# Tuning a nanobody against a DUF2283 domain protein

A site that mixes acidic side chains, hydrophobic patches and exposed backbone poses a chemical problem: a binder has to cover the greasy parts without leaving polar groups buried and unpaired. The target here, a DUF2283 domain-containing protein from the Terrabacteria group, presented such a surface across its strands and neighboring loops. All structures and outcomes below were computed, and experiments might show something different.

Target sequence: MRVTYDPEADAAYVYLTDRDLQPGRDTVPCSDPDGATGDVFADWKDGKLVGSEVLDAKRLLPNDLLAGAG

Starting nanobody: EVQLVESGGGLVQPGGSLRLSCAASGFTISDYYMSWVRQAPGKGLEWIGTILYDGSTAYNPSLKSLVTISRDNSKNTLYLQMNSLRAEDTATYYCAAGDDGGPIFAIDGMDYWGQGTTVTVSS

Predicted complex (target, then binder):
Amino acid sequence: MRVTYDPEADAAYVYLTDRDLQPGRDTVPCSDPDGATGDVFADWKDGKLVGSEVLDAKRLLPNDLLAGAG
Amino acid sequence: EVQLVESGGGLVQPGGSLRLSCAASGFTISDYYMSWVRQAPGKGLEWIGTILYDGSTAYNPSLKSLVTISRDNSKNTLYLQMNSLRAEDTATYYCAAGDDGGPIFAIDGMDYWGQGTTVTVSS
Repeated sequence: MRVTYDPEADAAYVYLTDRDLQPGRDTVPCSDPDGATGDVFADWKDGKLVGSEVLDAKRLLPNDLLAGAG
Repeated sequence: EVQLVESGGGLVQPGGSLRLSCAASGFTISDYYMSWVRQAPGKGLEWIGTILYDGSTAYNPSLKSLVTISRDNSKNTLYLQMNSLRAEDTATYYCAAGDDGGPIFAIDGMDYWGQGTTVTVSS
């Protein structure tokens, strides 16, 4: 599982596939535990979960995951 | 032929508000992830936010409290509302369209770009 991090946007992408992302994905908002949306998104392609977009990543992702991010 | 044209830039005082427009032609904006990106003088590109196919929005966390992205599909136009502007918000503001080939915040995934509209925040 690969994670990339953009420090300018404080945004990370969590890959659930070894392949590069493909066009035609459905990016769907996810609620956080408090019910808020806008920070976490699930990416689907052809009915498969291929990744997740995580904004506000320093707040929402574990530090050891971010430390290993490319 | 695809074209994106930004407008609405200009001089604004600190604390002011401004709404930018991006008129699209040659394609339908609801078929793309549409984004705003800015570049301050002498700095790199900074992703502001993206509106998804269903109208959901995602924002750079550092700008989220200052900006709102919307669109009017009947006018094929994207908007950026900016509030509480400061001198550091002085930049050229671009709209861009991507084919969703990468993460939504990834600027290198954006295929079509406008020429930009300049916002200057100064007394």

Residues are numbered sequentially along each chain, without an antibody numbering scheme. In the starting model, the nanobody's CDR3 loop lay against target Tyr13, Arg25 and Glu53, while CDR1 and CDR2 met target Thr27, Pro29 and Phe41. The framework also took part, with Trp47 against target Leu55 and Lys64 in a salt bridge with target Asp39. Each step mutated the running best, initially this design.

Step 1. Tyrosine in place of each of Ala58, Asp99 and Asp100 scored far below the starting design. Ala58 in CDR2 had rested on target Phe41, and the two CDR3 aspartates had grazed the target loop around Pro23. The variant could not be placed reliably. Crowding by the new rings was plausible, but no single mutation could be blamed, and none was kept.

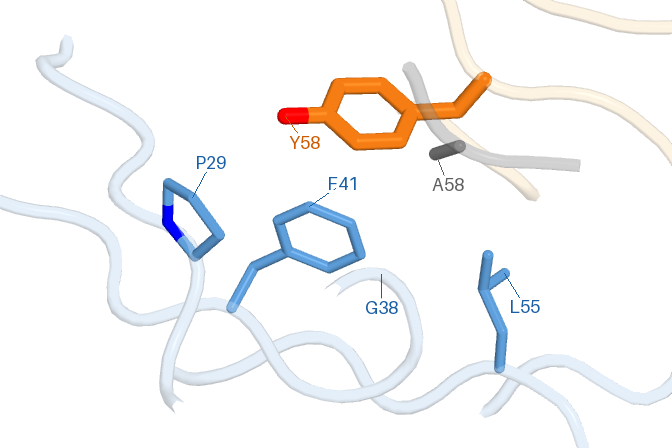
Tyrosine in place of Ala58 near target Pro29, Phe41 and Leu55, with the old side chain gray, the new one orange and target residues blue. Each close-up shows one of several predicted models, with close polar atoms joined by dashes; the text goes by what most predictions agree on, which may be fewer bonds.

Step 2. With asparagine in place of Tyr33, glutamate in place of Pro103 and arginine in place of Ile104, predicted affinity fell. Tyr33 in CDR1 had hydrogen-bonded to target Arg25 and Thr27. In CDR3, Pro103 had covered target Tyr13 and Leu21, and Ile104 had lain against target Glu53. The new pose was uncertain, so a penalty for putting charges at these packed positions was only an inference. The set was dropped.

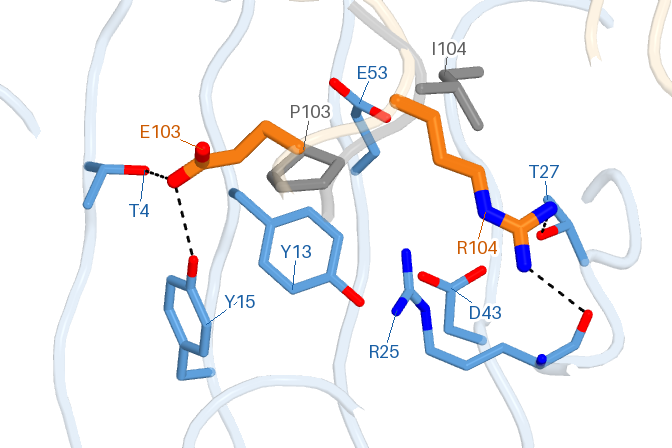
Glutamate in place of Pro103 and arginine in place of Ile104, near target Tyr13, Arg25 and Glu53.

Step 3. Asparagine in place of Leu52, tyrosine in place of Ala58 and arginine in place of Pro103 made binding far less likely, by the model. Leu52 in CDR2 had touched target Thr27 and shared target Phe41 with Ala58. All three mutations replaced nonpolar contact residues, perhaps spoiling their fit, but no dependable structure emerged. The starting design stayed.

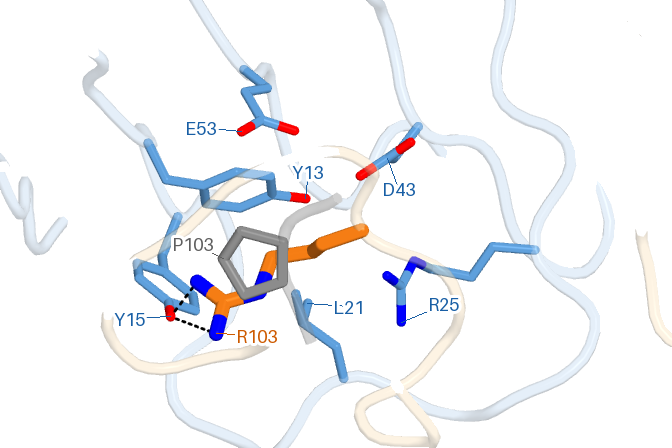
Arginine in place of Pro103, near target Tyr13, Leu21 and Arg25.

Step 4. Leucine in place of Ile104 left predicted affinity about the same. Leucine preserved both the packing and the backbone hydrogen bond with target Glu53, and binder Pro61 gained contact with target Leu55. The position apparently accepted either branching pattern in a hydrophobic side chain of this size. Isoleucine was retained.

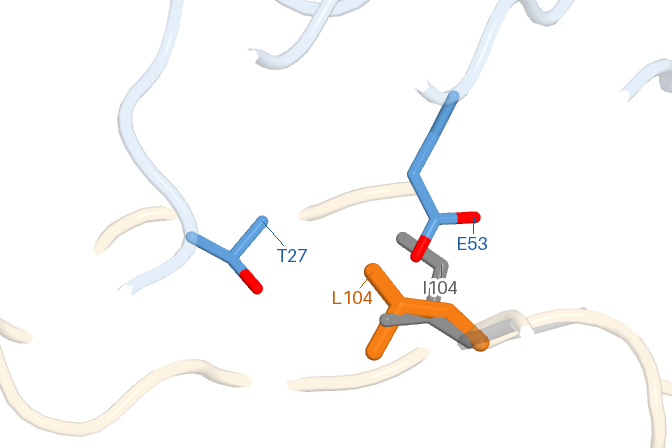
Leucine in place of Ile104, beside target Thr27 and Glu53.

Step 5. Threonine in place of Tyr53, serine in place of Asp54 and glycine in place of Asp99 improved the modelled interface and gave a new running best. The old residues had only brushed the target. Afterward, Thr53 and Ser54 in CDR2 made no lasting contact, and Gly99 skimmed target Arg25. Removing two negative charges may have eased the approach to an acidic target, but the contacts neither explained the gain nor singled out one mutation.

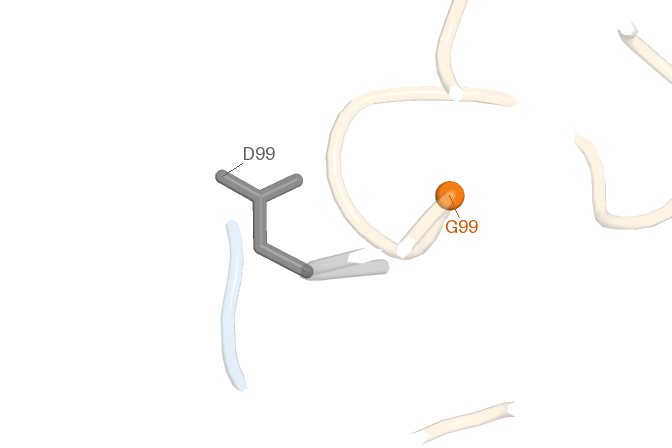
Glycine in place of Asp99, with the old binder laid onto the new pose and no target residue close enough to draw.

Step 6. Serine in place of Phe105 was computed to be favorable and was carried forward. The CDR3 phenylalanine had lain on target Asp6, Ala11 and Ala12. Serine instead hydrogen-bonded to target Glu53 through both backbone and side chain. Binder Ile104 also reached target Phe41, although binder Tyr33 lost its packing on target Thr27 and its bonds to the target backbone. Giving a carboxylate hydrogen-bond partners seemed to be worth more here than aromatic coverage.

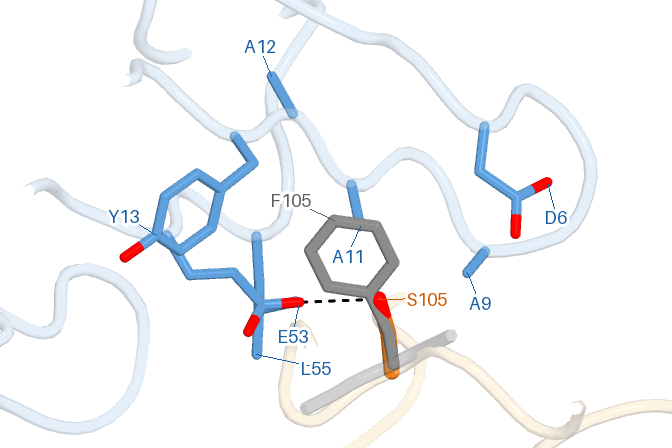
Serine in place of Phe105, near target Asp6, Ala11, Ala12 and Glu53.

Step 7. Glutamine in place of Gly102 scored level with the running best and was not adopted. This CDR3 position bonded to target Arg25 through its backbone, which glutamine could also do. New contacts elsewhere, from binder Ser56 to target Pro29 and from binder Asp100 to the backbone of target Gly24, brought no clear benefit.

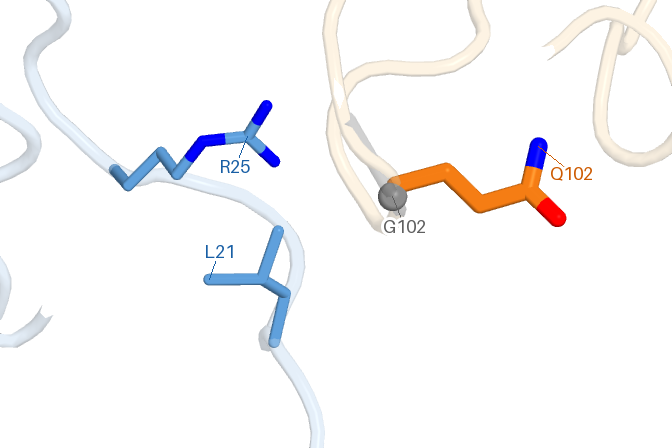
Glutamine in place of Gly102, beside target Leu21 and Arg25.

Step 8. With arginine in place of Gly98, predicted affinity hardly moved. Neither residue, at the base of CDR3, made a stable contact with the target, though binder Asp100 again gained a bond to target Gly24. A positive charge without a partner apparently offered little, even against an acidic protein. Glycine stayed.

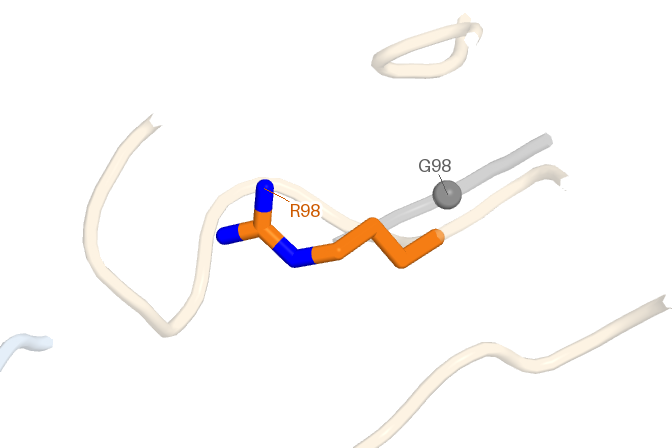
Arginine in place of Gly98, with no target residue close enough to draw.

Step 9. Tryptophan in place of Tyr33 raised predicted affinity sharply, and this variant became the running best. Tyrosine's remaining hydrogen bond to target Thr27 disappeared, and tryptophan only grazed that residue and target Arg25. Elsewhere, binder Ser56 settled on target Pro29 and binder Ile104 on target Thr27. The larger ring may have helped seat the neighboring loops, since its own contacts did not account for so large a gain.

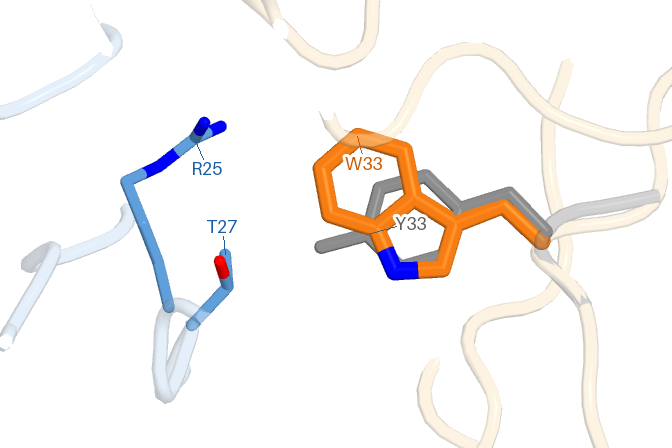
Tryptophan in place of Tyr33, beside target Arg25 and Thr27.

Step 10. Phenylalanine in place of Ser105, a reversal of step 6, scored below the running best. The ring recovered its contacts with target Asp6, Ala11 and Ala12, but the position's hydrogen bonds to target Glu53 vanished, and binder Ser56 left target Pro29. Serine was kept, having now been preferred with either tyrosine or tryptophan at binder position 33.

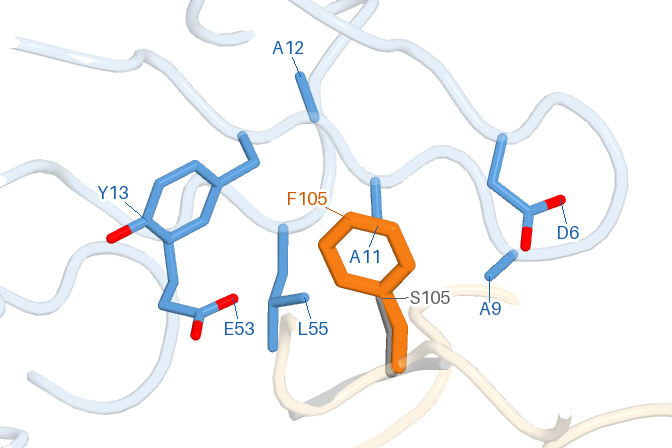
Phenylalanine in place of Ser105, near target Asp6, Ala11, Ala12 and Glu53.

Step 11. Phenylalanine in place of Asp100 was computed to be strongly unfavorable. By this stage Asp100 sat against target Pro23 and bonded through its backbone to target Arg25. The model found no trustworthy placement for the variant. A bulky hydrophobic ring may have disturbed a stretch of CDR3 suited to a short polar residue. Aspartate remained.

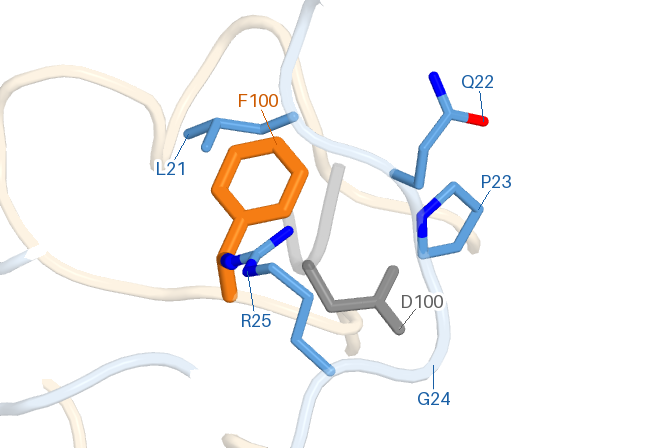
Phenylalanine in place of Asp100, near target Pro23, Gly24 and Arg25.

Step 12. With leucine in place of Ala58, leucine in place of Ile104 and arginine in place of Ser105, the modelled interface deteriorated severely. The old residues had engaged target Thr27, Phe41 and Glu53, while the new contacts could not be established. Because Leu104 had been neutral in an earlier design, suspicion fell on added bulk at position 58 or loss of the serine hydroxyl. All three were discarded.

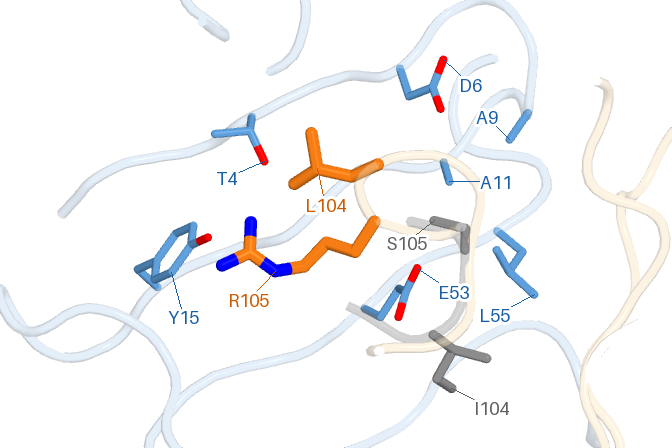
Leucine in place of Ile104 and arginine in place of Ser105, laid onto the earlier design's pose near target Asp6, Glu53 and Leu55.

Step 13. Phenylalanine in place of Gly101 was about as likely to bind as the running best, by the model. Glycine had lightly touched the target loop between Leu21 and Arg25, whereas the ring rested on target Pro23. This CDR3 position seemed to have room for bulk without rewarding it, and the mutation was left out.

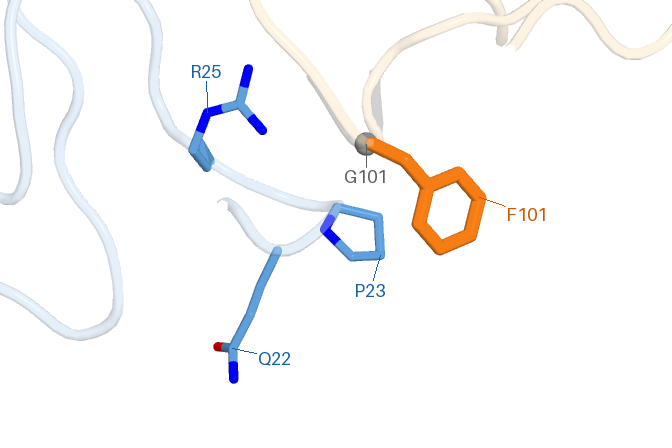
Phenylalanine in place of Gly101, near target Gln22, Pro23 and Arg25.

Step 14. Tyrosine in place of Gly102, valine in place of Pro103 and phenylalanine in place of Ser105 scored far below the running best. Tyr102 kept the backbone bond to target Arg25, and Val103 held target Tyr13 while trading target Leu21 for Glu53. Phe105 again gave up serine's hydrogen bonds, and binder Pro61 lost target Leu55. Phe105 probably contributed, given step 10, but the other mutations' shares were unresolved. None was kept.

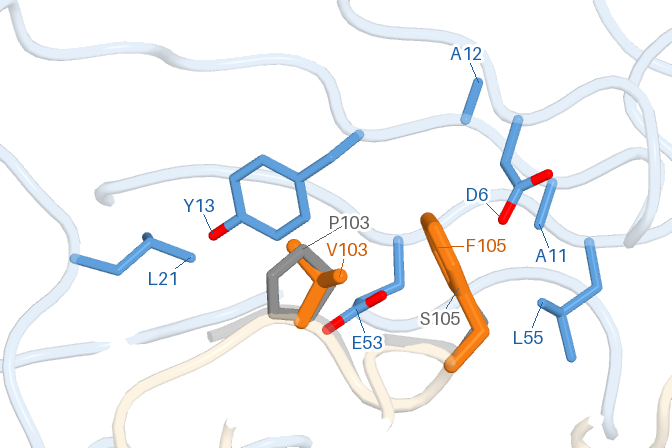
Phenylalanine in place of Ser105 and valine in place of Pro103, near target Tyr13, Leu21 and Glu53.

Step 15. With proline in place of Gly102, predicted affinity fell steeply. The contacts did not explain this: the backbone bond to target Arg25 survived, binder Gly101 added another, and binder Trp33 closed onto target Thr27. Since glutamine had been tolerated here, proline's restricted backbone was a likelier cause than the mere presence of a side chain. Glycine was retained.

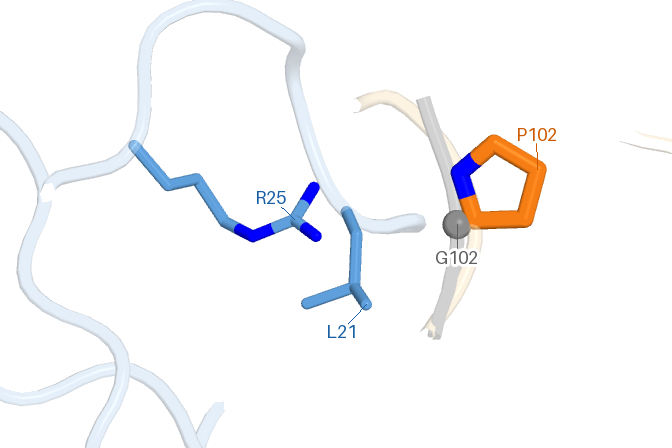
Proline in place of Gly102, beside target Leu21 and Arg25.

Step 16. Tryptophan in place of Ala58 made the nanobody much less likely to bind, by the model. Alanine's methyl group had fitted against target Phe41, whereas the variant had no well-defined position on the target. This single mutation suggested a space too tight for large residues, consistent with the combinations containing tyrosine or leucine here. Alanine stayed.

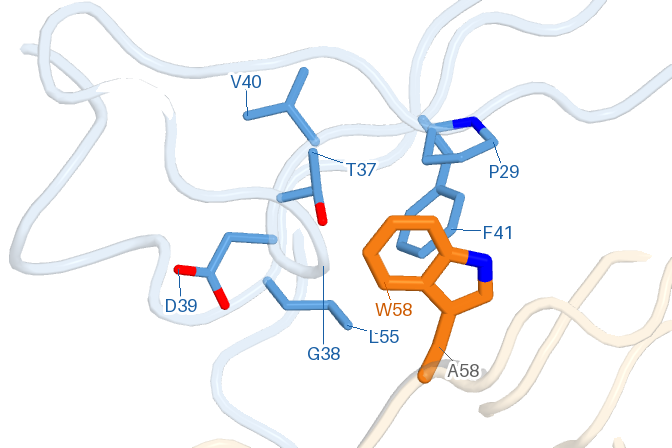
Tryptophan in place of Ala58, laid onto the earlier design's pose near target Pro29, Asp39 and Phe41.

Step 17. Isoleucine in place of Tyr59, tryptophan in place of Asp100 and glutamine in place of Gly101 were together computed to be highly unfavorable, and were dropped. Tyr59 in CDR2 and Gly101 had made only glancing contacts, while Asp100 had held target Pro23 and Arg25. An aromatic residue at position 100 echoed step 11, but an unreliable pose and simultaneous mutations left the cause open.

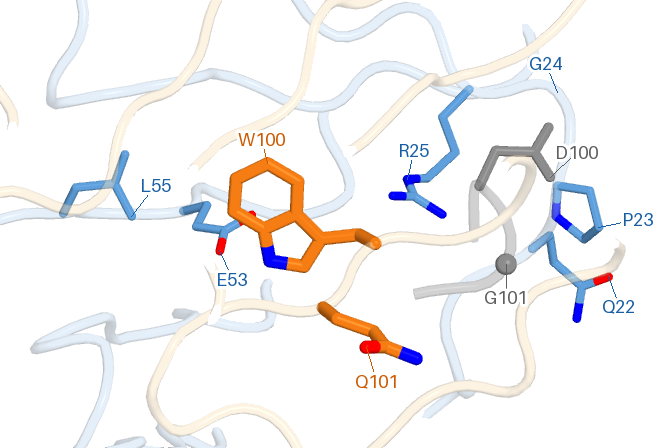
Tryptophan in place of Asp100 and glutamine in place of Gly101, laid onto the earlier design's pose near target Pro23, Gly24 and Arg25.

Step 18. Phenylalanine in place of Trp33 lowered predicted affinity and was not adopted. Both rings only skimmed target Arg25 and Thr27, so the contacts did not distinguish them. Tryptophan had now scored above both tyrosine and phenylalanine, suggesting that the size or shape of its indole mattered beyond aromatic character alone.

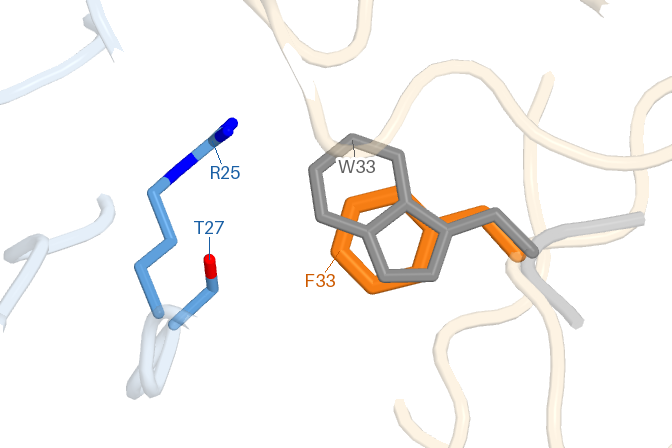
Phenylalanine in place of Trp33, beside target Arg25 and Thr27.

The best design overall came from step 9 and carried Trp33, Thr53, Ser54, Gly99 and Ser105. It scored far above the start, and its interface was predicted with confidence.

Final nanobody: EVQLVESGGGLVQPGGSLRLSCAASGFTISDYWMSWVRQAPGKGLEWIGTILTSGSTAYNPSLKSLVTISRDNSKNTLYLQMNSLRAEDTATYYCAAGGDGGPISAIDGMDYWGQGTTVTVSS

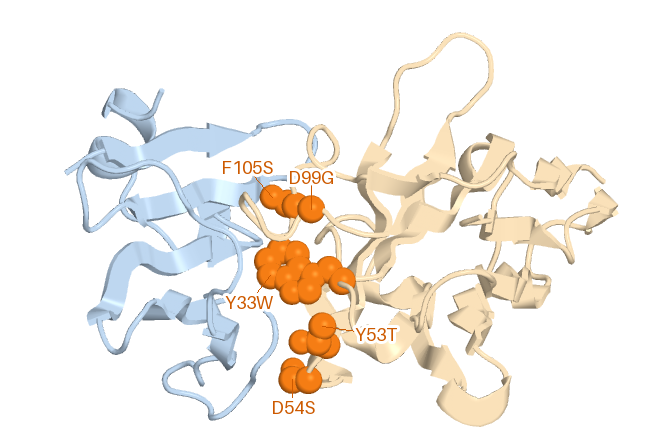
The whole final complex, with the target pale blue, the binder pale orange and side chains that differ from the start as orange spheres.

Against this target, the predictions favored a CDR3 that combined backbone hydrogen bonds with compact packing. Binder Asp100 and Gly102 bonded to target Arg25, and Pro103 covered target Tyr13 and Leu21. Binder Ile104 supplied an aliphatic side chain against target Thr27, Phe41 and Glu53, while position 105 did best with a small hydroxyl-bearing residue facing that glutamate.

Outside CDR3, the model preferred tryptophan at binder position 33 and a small residue at 58, against target Phe41. Binder Leu52, Ser56, Trp47 and Pro61 completed the packing, and Lys64 paired with target Asp39, though none of these was tested alone. Thr53, Ser54 and Gly99 were supported only as a group.

The predictions argued against bulk at binder position 58, aromatic rings at 100 or 105, proline at 102 and, less certainly, charges at 103 and 104. Extra contacts alone were a poor guide: the favored design fitted small residues into apparently tight spaces and gave the target's polar groups partners.